Tuning a minibinder against the lipoprotein LpqN

The target is LpqN, a lipoprotein from Actinomycetes, or possibly one domain of it. Every structure and outcome here comes from computer prediction, and none has been measured.

Target sequence: MVLATGVALSGCADDEGAERTAPVSAAASSGAAEPSTTGEPEAEPEDTWGDVADPATVPLDAELLRGVEAVSIWEGATPQVEEGLGGGELVLGPGRSLALLVSTLPEVLAPGSSQAMLRDWSRVNGVTTSKVQELEPVVVDGQEMLRARGDNGFTVYDAFFLGDDQIGIEVVVATPIDFTDAEREEAIGQVMVTLEFE

The starting design, a 90-residue helical minibinder: SLLKEKMKAYYVFASFMFFLRWEVINLIRKFGDDKEKNEKTIKKVRKLFKDSVKEFAKELKDIEEEEDIDKFIKDMKDKVLEKLEKILNQ

Here is the predicted structure of the unmutated complex.
Amino acid sequence: MVLATGVALSGCADDEGAERTAPVSAAASSGAAEPSTTGEPEAEPEDTWGDVADPATVPLDAELLRGVEAVSIWEGATPQVEEGLGGGELVLGPGRSLALLVSTLPEVLAPGSSQAMLRDWSRVNGVTTSKVQELEPVVVDGQEMLRARGDNGFTVYDAFFLGDDQIGIEVVVATPIDFTDAEREEAIGQVMVTLEFE
Amino acid sequence: SLLKEKMKAYYVFASFMFFLRWEVINLIRKFGDDKEKNEKTIKKVRKLFKDSVKEFAKELKDIEEEEDIDKFIKDMKDKVLEKLEKILNQ
Repeated sequence: MVLATGVALSGCADDEGAERTAPVSAAASSGAAEPSTTGEPEAEPEDTWGDVADPATVPLDAELLRGVEAVSIWEGATPQVEEGLGGGELVLGPGRSLALLVSTLPEVLAPGSSQAMLRDWSRVNGVTTSKVQELEPVVVDGQEMLRARGDNGFTVYDAFFLGDDQIGIEVVVATPIDFTDAEREEAIGQVMVTLEFE
Repeated sequence: SLLKEKMKAYYVFASFMFFLRWEVINLIRKFGDDKEKNEKTIKKVRKLFKDSVKEFAKELKDIEEEEDIDKFIKDMKDKVLEKLEKILNQ
């Protein structure tokens, strides 16, 4: 079970009230055949963040993050890494900061699937107020990660999951609620583009 | 197994403490009136949360029943919140 926390000062969250999202599955459109190749192996899916201005530059010690070959946090942040947990924060100004936490499970705790990780995060999240939404999956270092988002009225949490019978990697990016969609996606892309798997 | 549930509990608690600490520091910086006092308070907050993760890991070793783990997590979180309130009300 992987759980991200938000604002404990607001107490326990009830996430019943905003469970409805329009399905983000344009799934009917996501299966489009490749237009230009015939008889070739299936093309490798392209990474979601391929061209990011100002990628994160402060490396985390990936030797402590099983399954992660590399990941960096924003310039100016102070990395904090322990066995299976790496991250830190960047202060942008009074009351405005970003946070990153990468959690990597030991093999004995492998979750079986990315979906199991997402469902656990969605159900046991005692800190968001009901806004856990499943977003469109992303591709990072050639691997599909599932994406979920929740908030607590002050902070938006984007969580990304890659898991199977051997690995479990969760990345959570916390951004201020008052970021625009563009600012939020930029901050997320700056760290996610640096993530590489073993 | 009990070992697996303890390992999960450590990750859950550490993640809770990481984000709670970060959110509290943001609130202090946003709403505090005195930069020097704010930074002293933030230092106490960082120490509280670091010490709490260590205490959690240490006491978790003594848990002998899987069903006691959820209550242990809640009790440790409540203890942190109580100590945090004292720091913020100084």

The binder lays its first helix across the target's strands and neighboring loops. At one end, binder K4, M7 and K8 lean on the target loop around L109. In the middle, binder F18, F19 and W22 cover strand residues including the target's A99, L101 and V172. Binder R21, E23 and N26 add hydrogen bonds, and R46 supplies a salt bridge from the second helix.

Each round makes substitutions in the binder, starting from the best design so far, and is judged against that design.

Q: Round 1 is F18S+R46K. F18 rests on the target's G88, L100 and L101, and R46 pairs with its E89. Which way does predicted binding move?

A: Sharply downward, so the starting design stays. The complex is too uncertain to read contacts from. Serine probably leaves a hydrophobic patch uncovered, though the lysine may share the blame.

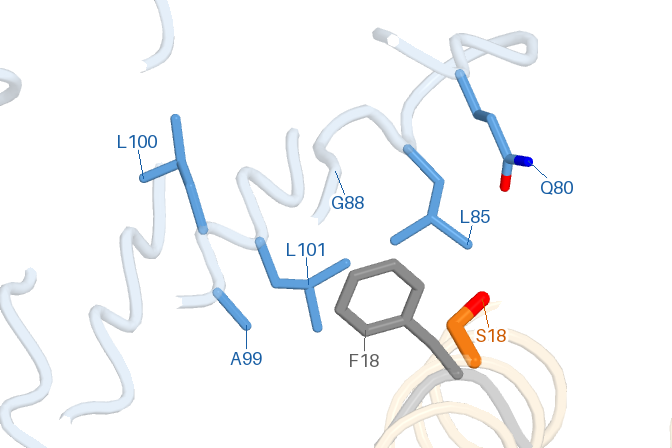
F18S near target G88, L100 and L101, with the old side chain gray, the new one orange and target residues blue. The close-ups each come from a single predicted structure, whose polar contacts are dashed; the description keeps to bonds found in a majority of the models.

Q: Round 2 is Y11R+F16Y. Y11 touches the target's G84, L85, L105 and P106 and hydrogen-bonds to its T104 backbone, while F16 has no lasting contact. Does this loosen the predicted hold?

A: No, it becomes firmer, and both substitutions carry forward. The binder shifts, R11 bonds to the backbone of target G84 and T104, and Y16 meets target G126. Arginine's reach and multiple donors may suit exposed backbone, but either change could be responsible.

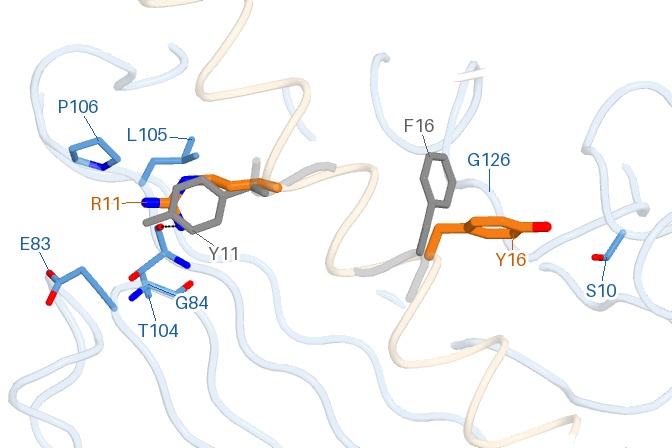
Y11R+F16Y with target G84, T104 and G126.

Q: Round 3 is R21K+E23D. R21 hydrogen-bonds to target Q80, and E23 now bonds to target N152, T155 and Y157. Is the prediction a gain, a loss or neutral?

A: A large loss, and the pair is dropped. K21 only grazes Q80, while D23 keeps all three partners. Both side chains are shorter, which may strain the fit, but the contacts hardly explain so steep a fall.

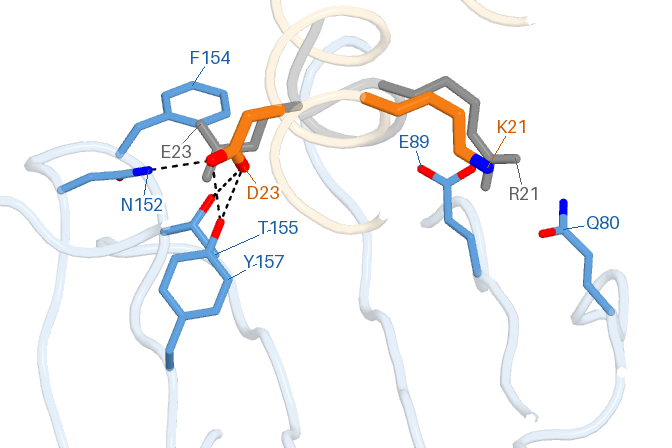
R21K+E23D with target Q80, N152, T155 and Y157.

Q: Round 4, R21I+E23L, puts hydrophobic side chains in place of those same two hydrogen-bonding residues. Where does predicted binding go?

A: Far down, and no reliable placement emerges. Neither new side chain can hydrogen-bond, which likely leaves the target's polar groups without partners.

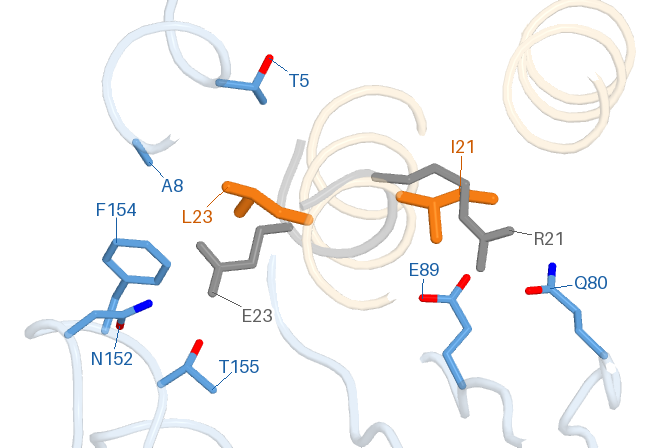
R21I+E23L with target Q80, N152 and T155.

Q: Round 5 is E23D+I28L. E23 has its three hydrogen-bond partners, and I28 makes no regular contact with the target. Is the modelled grip reduced?

A: Yes, greatly. D23 reaches only target T155, and L28 finds no partner. Binder R11 also loses target G84, and binder N26 comes off target G95. Aspartate's shorter reach is a plausible cause, though this pair cannot establish it.

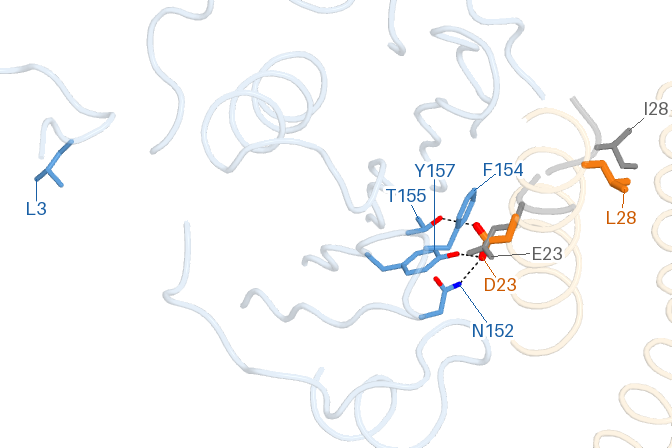
E23D+I28L with target N152, T155 and Y157.

Q: Round 6 is A14V+L81D. A14 brushes target L85, and L81, on the third helix, has no steady target contact. Gain, loss or neutral in the prediction?

A: A heavy loss, with no trustworthy complex. Branched valine might crowd the interface, or a charge at position 81 might unsettle the binder's own fold.

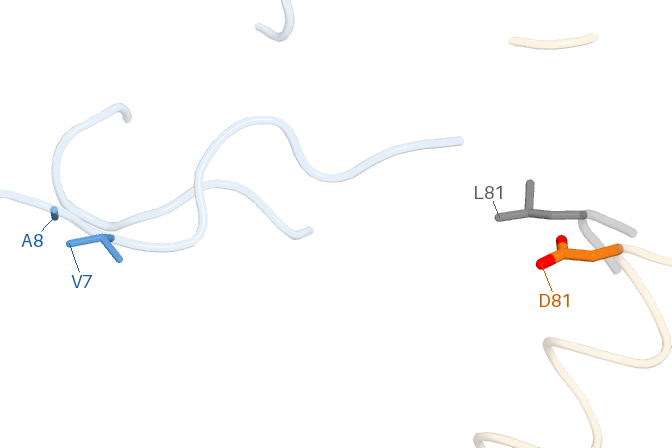
L81D near target V7 and A8.

Q: Round 7 is E23D alone, shortening the side chain that bonds to target N152, T155 and Y157. Which direction does computed binding take?

A: Steeply downward. D23 keeps N152 and T155 but misses Y157. The binder shifts and its F18 leaves target L100, and a new salt bridge from binder D70 to target R123 does not compensate. Since the charge is unchanged, glutamate's extra carbon seems to let it bond while the helix stays well seated.

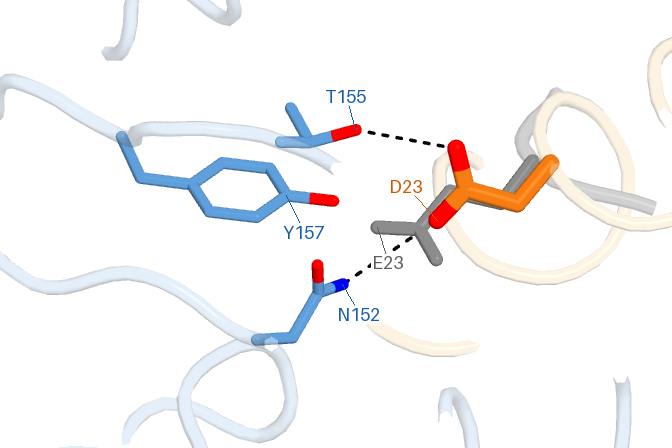
E23D with target N152, T155 and Y157.

Q: Round 8 is V24T+K30M. V24 makes no consistent target contact, and K30 lies against target G95. Does the predicted hold weaken?

A: Yes, so these are set aside too. M30 still lies against G95 and T24 gains no partner, so the contacts offer no explanation.

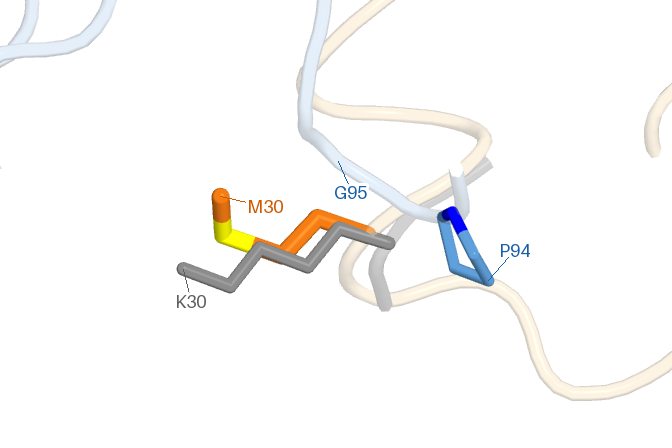
K30M beside target P94 and G95.

Q: Round 9 is R21K alone, at the residue bonded to target Q80. Would you label the prediction gain, loss or neutral?

A: Neutral, and arginine stays. K21 keeps the bond to Q80, so either long, positive donor appears to serve. Together with round 7, this points to E23D as the main problem in round 3.

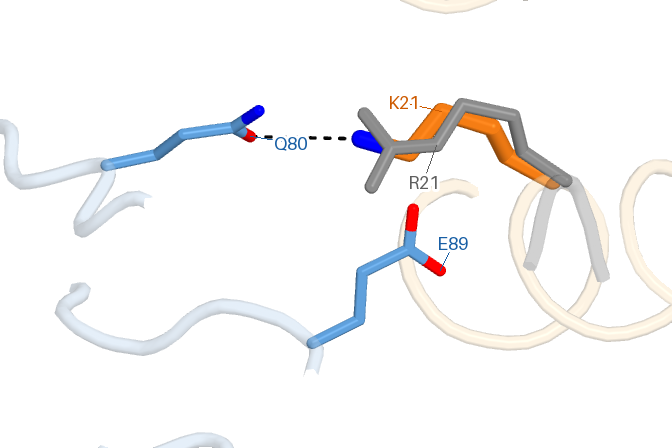
R21K with target Q80 and E89.

Q: Round 10 is R11S+N26Y. R11 bonds to the target backbone at G84 and T104, while N26 touches target G95 and bonds to S97. How does predicted binding move?

A: A long way down, leaving no dependable model of the complex. Serine may be too short to reach the backbone, and tyrosine too bulky for asparagine's place. Their effects cannot be separated.

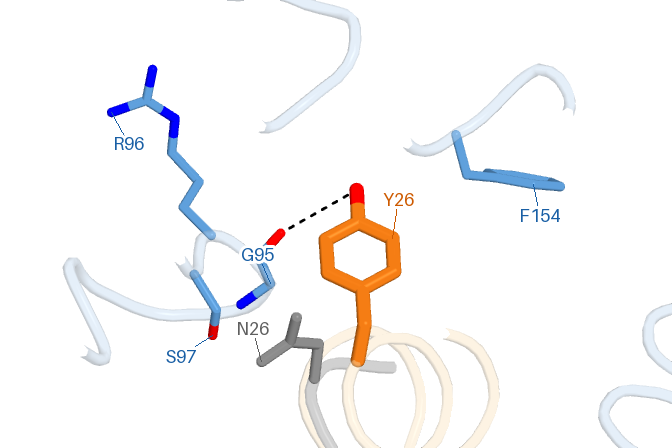
N26Y near target G95, R96 and S97.

Q: Round 11 is M7L. M7 nestles against target P106 and L109. Is the computed hold any weaker?

A: Yes, and methionine stays. L7 makes only glancing contact with target V108 and L109. Both residues are hydrophobic, so methionine's longer, unbranched shape is probably what fits this loop.

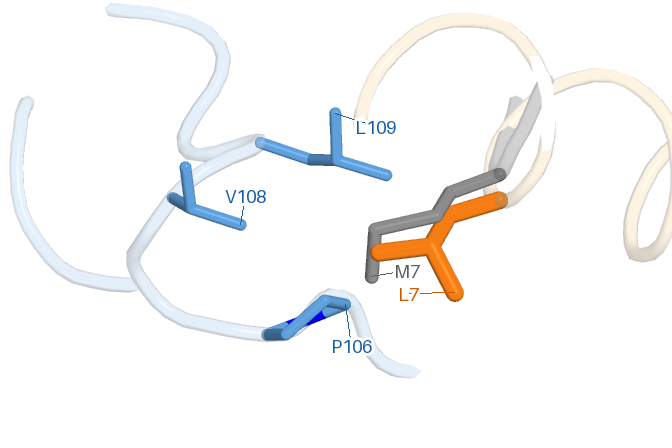
M7L with target P106, V108 and L109.

Q: Round 12 is K8Y+S15K. K8 leans on target L109, and S15 just reaches target L101. Is this a predicted gain, a loss or neutral?

A: A gain, and both are kept. K15 lies across target L85 and L101 and forms a salt bridge with E170, while Y8 hydrogen-bonds to target D120. Binder Y16 picks up target C12, and binder M7 releases L109. Lysine looks well matched, with a carbon chain for the leucines and a charged tip for the acid, but neither substitution is tested alone.

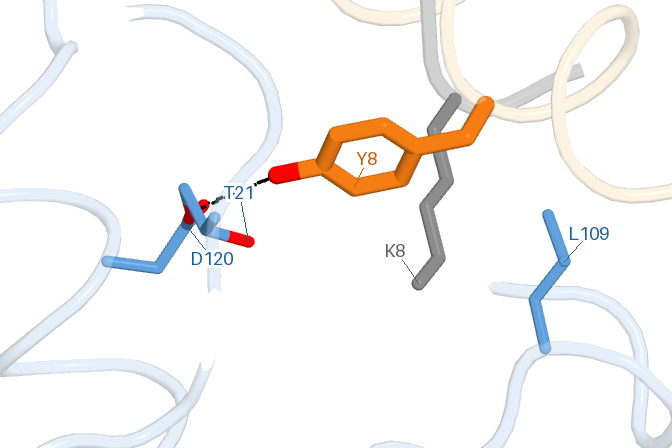
K8Y with target T21, L109 and D120.

Q: Round 13 is R21H+L81F. R21 bonds to target Q80, and L81 now grazes target L9. Which way does modelled binding go?

A: Downward. Neither new residue holds a target contact, although binder W22 and R29 gain polar links to target E89. Histidine may lack the reach that arginine and lysine share, and L81F could also contribute.

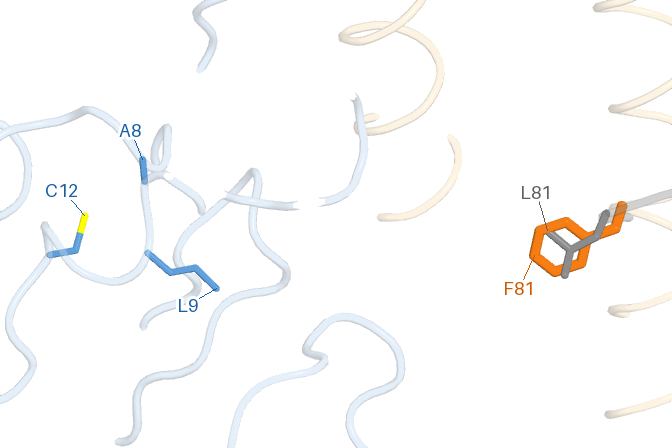
L81F near target A8, L9 and C12.

Q: Round 14 is I28F+K74N. I28 now touches target V2, and K74 skims target E16. Does the predicted grip suffer?

A: Yes, badly. Both contacts vanish and the binder shifts, with its Y8 settling on target L109. Those lost contacts seem too minor to explain the drop, so the larger ring may be disturbing the binder's own packing.

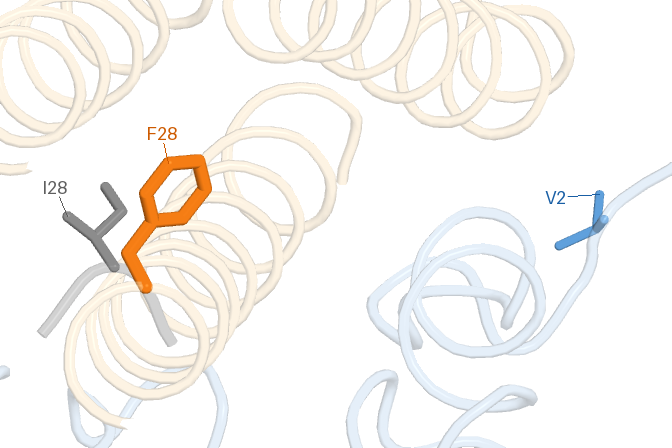
I28F near target V2.

Q: Round 15 is W22F. W22 covers the target's E89, S97, L98, A99, T155 and A174 and hydrogen-bonds to S97. Gain, loss or neutral, as predicted?

A: A gain, and it carries forward. F22 gives up T155 and the hydrogen bond but keeps the rest. Binder Y10 now bonds to target E82, binder F18 reaches target A99, and binder R29 meets target V91. The smaller ring probably lets the whole helix sit more snugly.

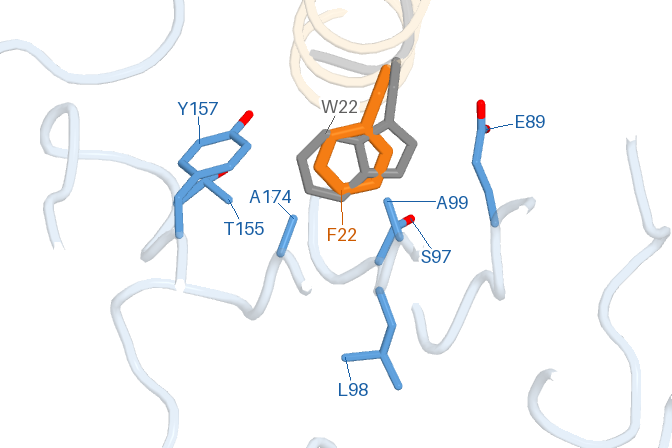
W22F with target E89, S97, L98, A99, T155 and A174.

Q: Round 16 is R11Y+F18R. R11 bonds to the target's T104 backbone and touches P106, while F18 covers its G88, A99, L100 and L101. Where does predicted binding head?

A: Downward, so neither is kept. Y11 retains the T104 bond and touches target L105. R18 bonds to the backbone of target Q80 and L85 and pairs with E82, which binder Y10 loses. It still touches L101 but leaves G88, A99 and L100. New polar bonds may not repay that lost cover, though R11Y also reverses part of round 2.

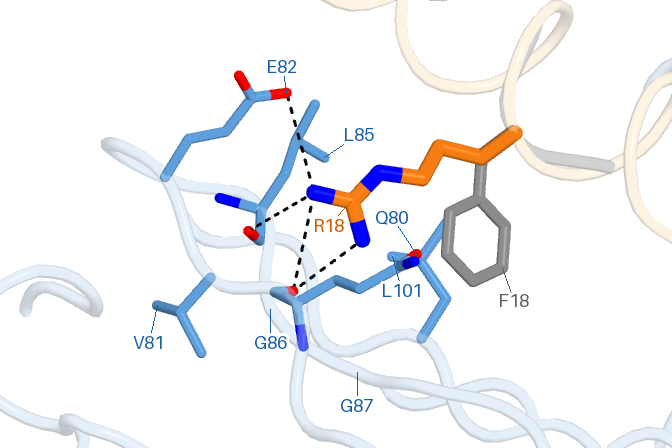
F18R near target Q80, E82, L85 and L101, with the old binder overlaid on the new pose.

The best design overall comes from round 15 and carries K8Y+Y11R+S15K+F16Y+W22F. Its interface is modelled with confidence, and its predicted binding is far better than the starting design's.

Final sequence: SLLKEKMYAYRVFAKYMFFLRFEVINLIRKFGDDKEKNEKTIKKVRKLFKDSVKEFAKELKDIEEEEDIDKFIKDMKDKVLEKLEKILNQ

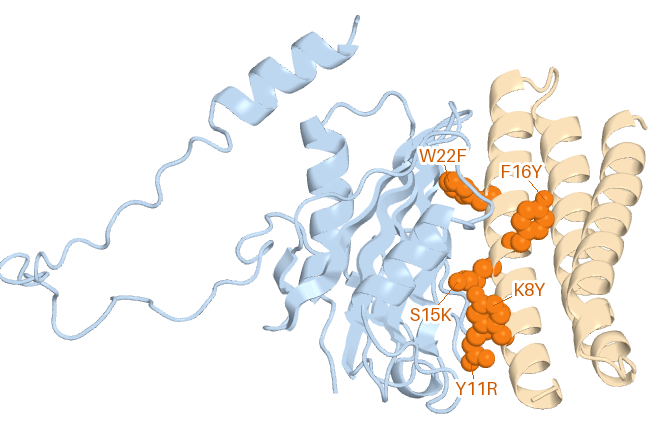
The final complex, with the target pale blue, the binder pale orange and side chains that differ from the start as orange spheres.

For this target, the predictions favor one long helix with an aromatic center. Binder F18, F19 and F22 cover the strands around target A99, L101 and V172, and phenylalanine does better than tryptophan at 22. Methionine suits position 7, against the target's P106 loop.

Around that center, they favor long polar side chains: glutamate at 23 for target N152, T155 and Y157, and arginine or lysine at 21 for target Q80. Arginine at 11 for the target's T104 backbone and lysine at 15 for its E170 also look useful. Each arrived with a second substitution, though, and those companions, Y16 and Y8, have no steady contact in the final model.

The clearest things to avoid are aspartate at 23 and leucine at 7, since each lowers predicted binding by itself. Paired substitutions also caution against a polar residue at 18, a shorter or hydrophobic one at 21 in place of those long donors, and a bulky one at 26.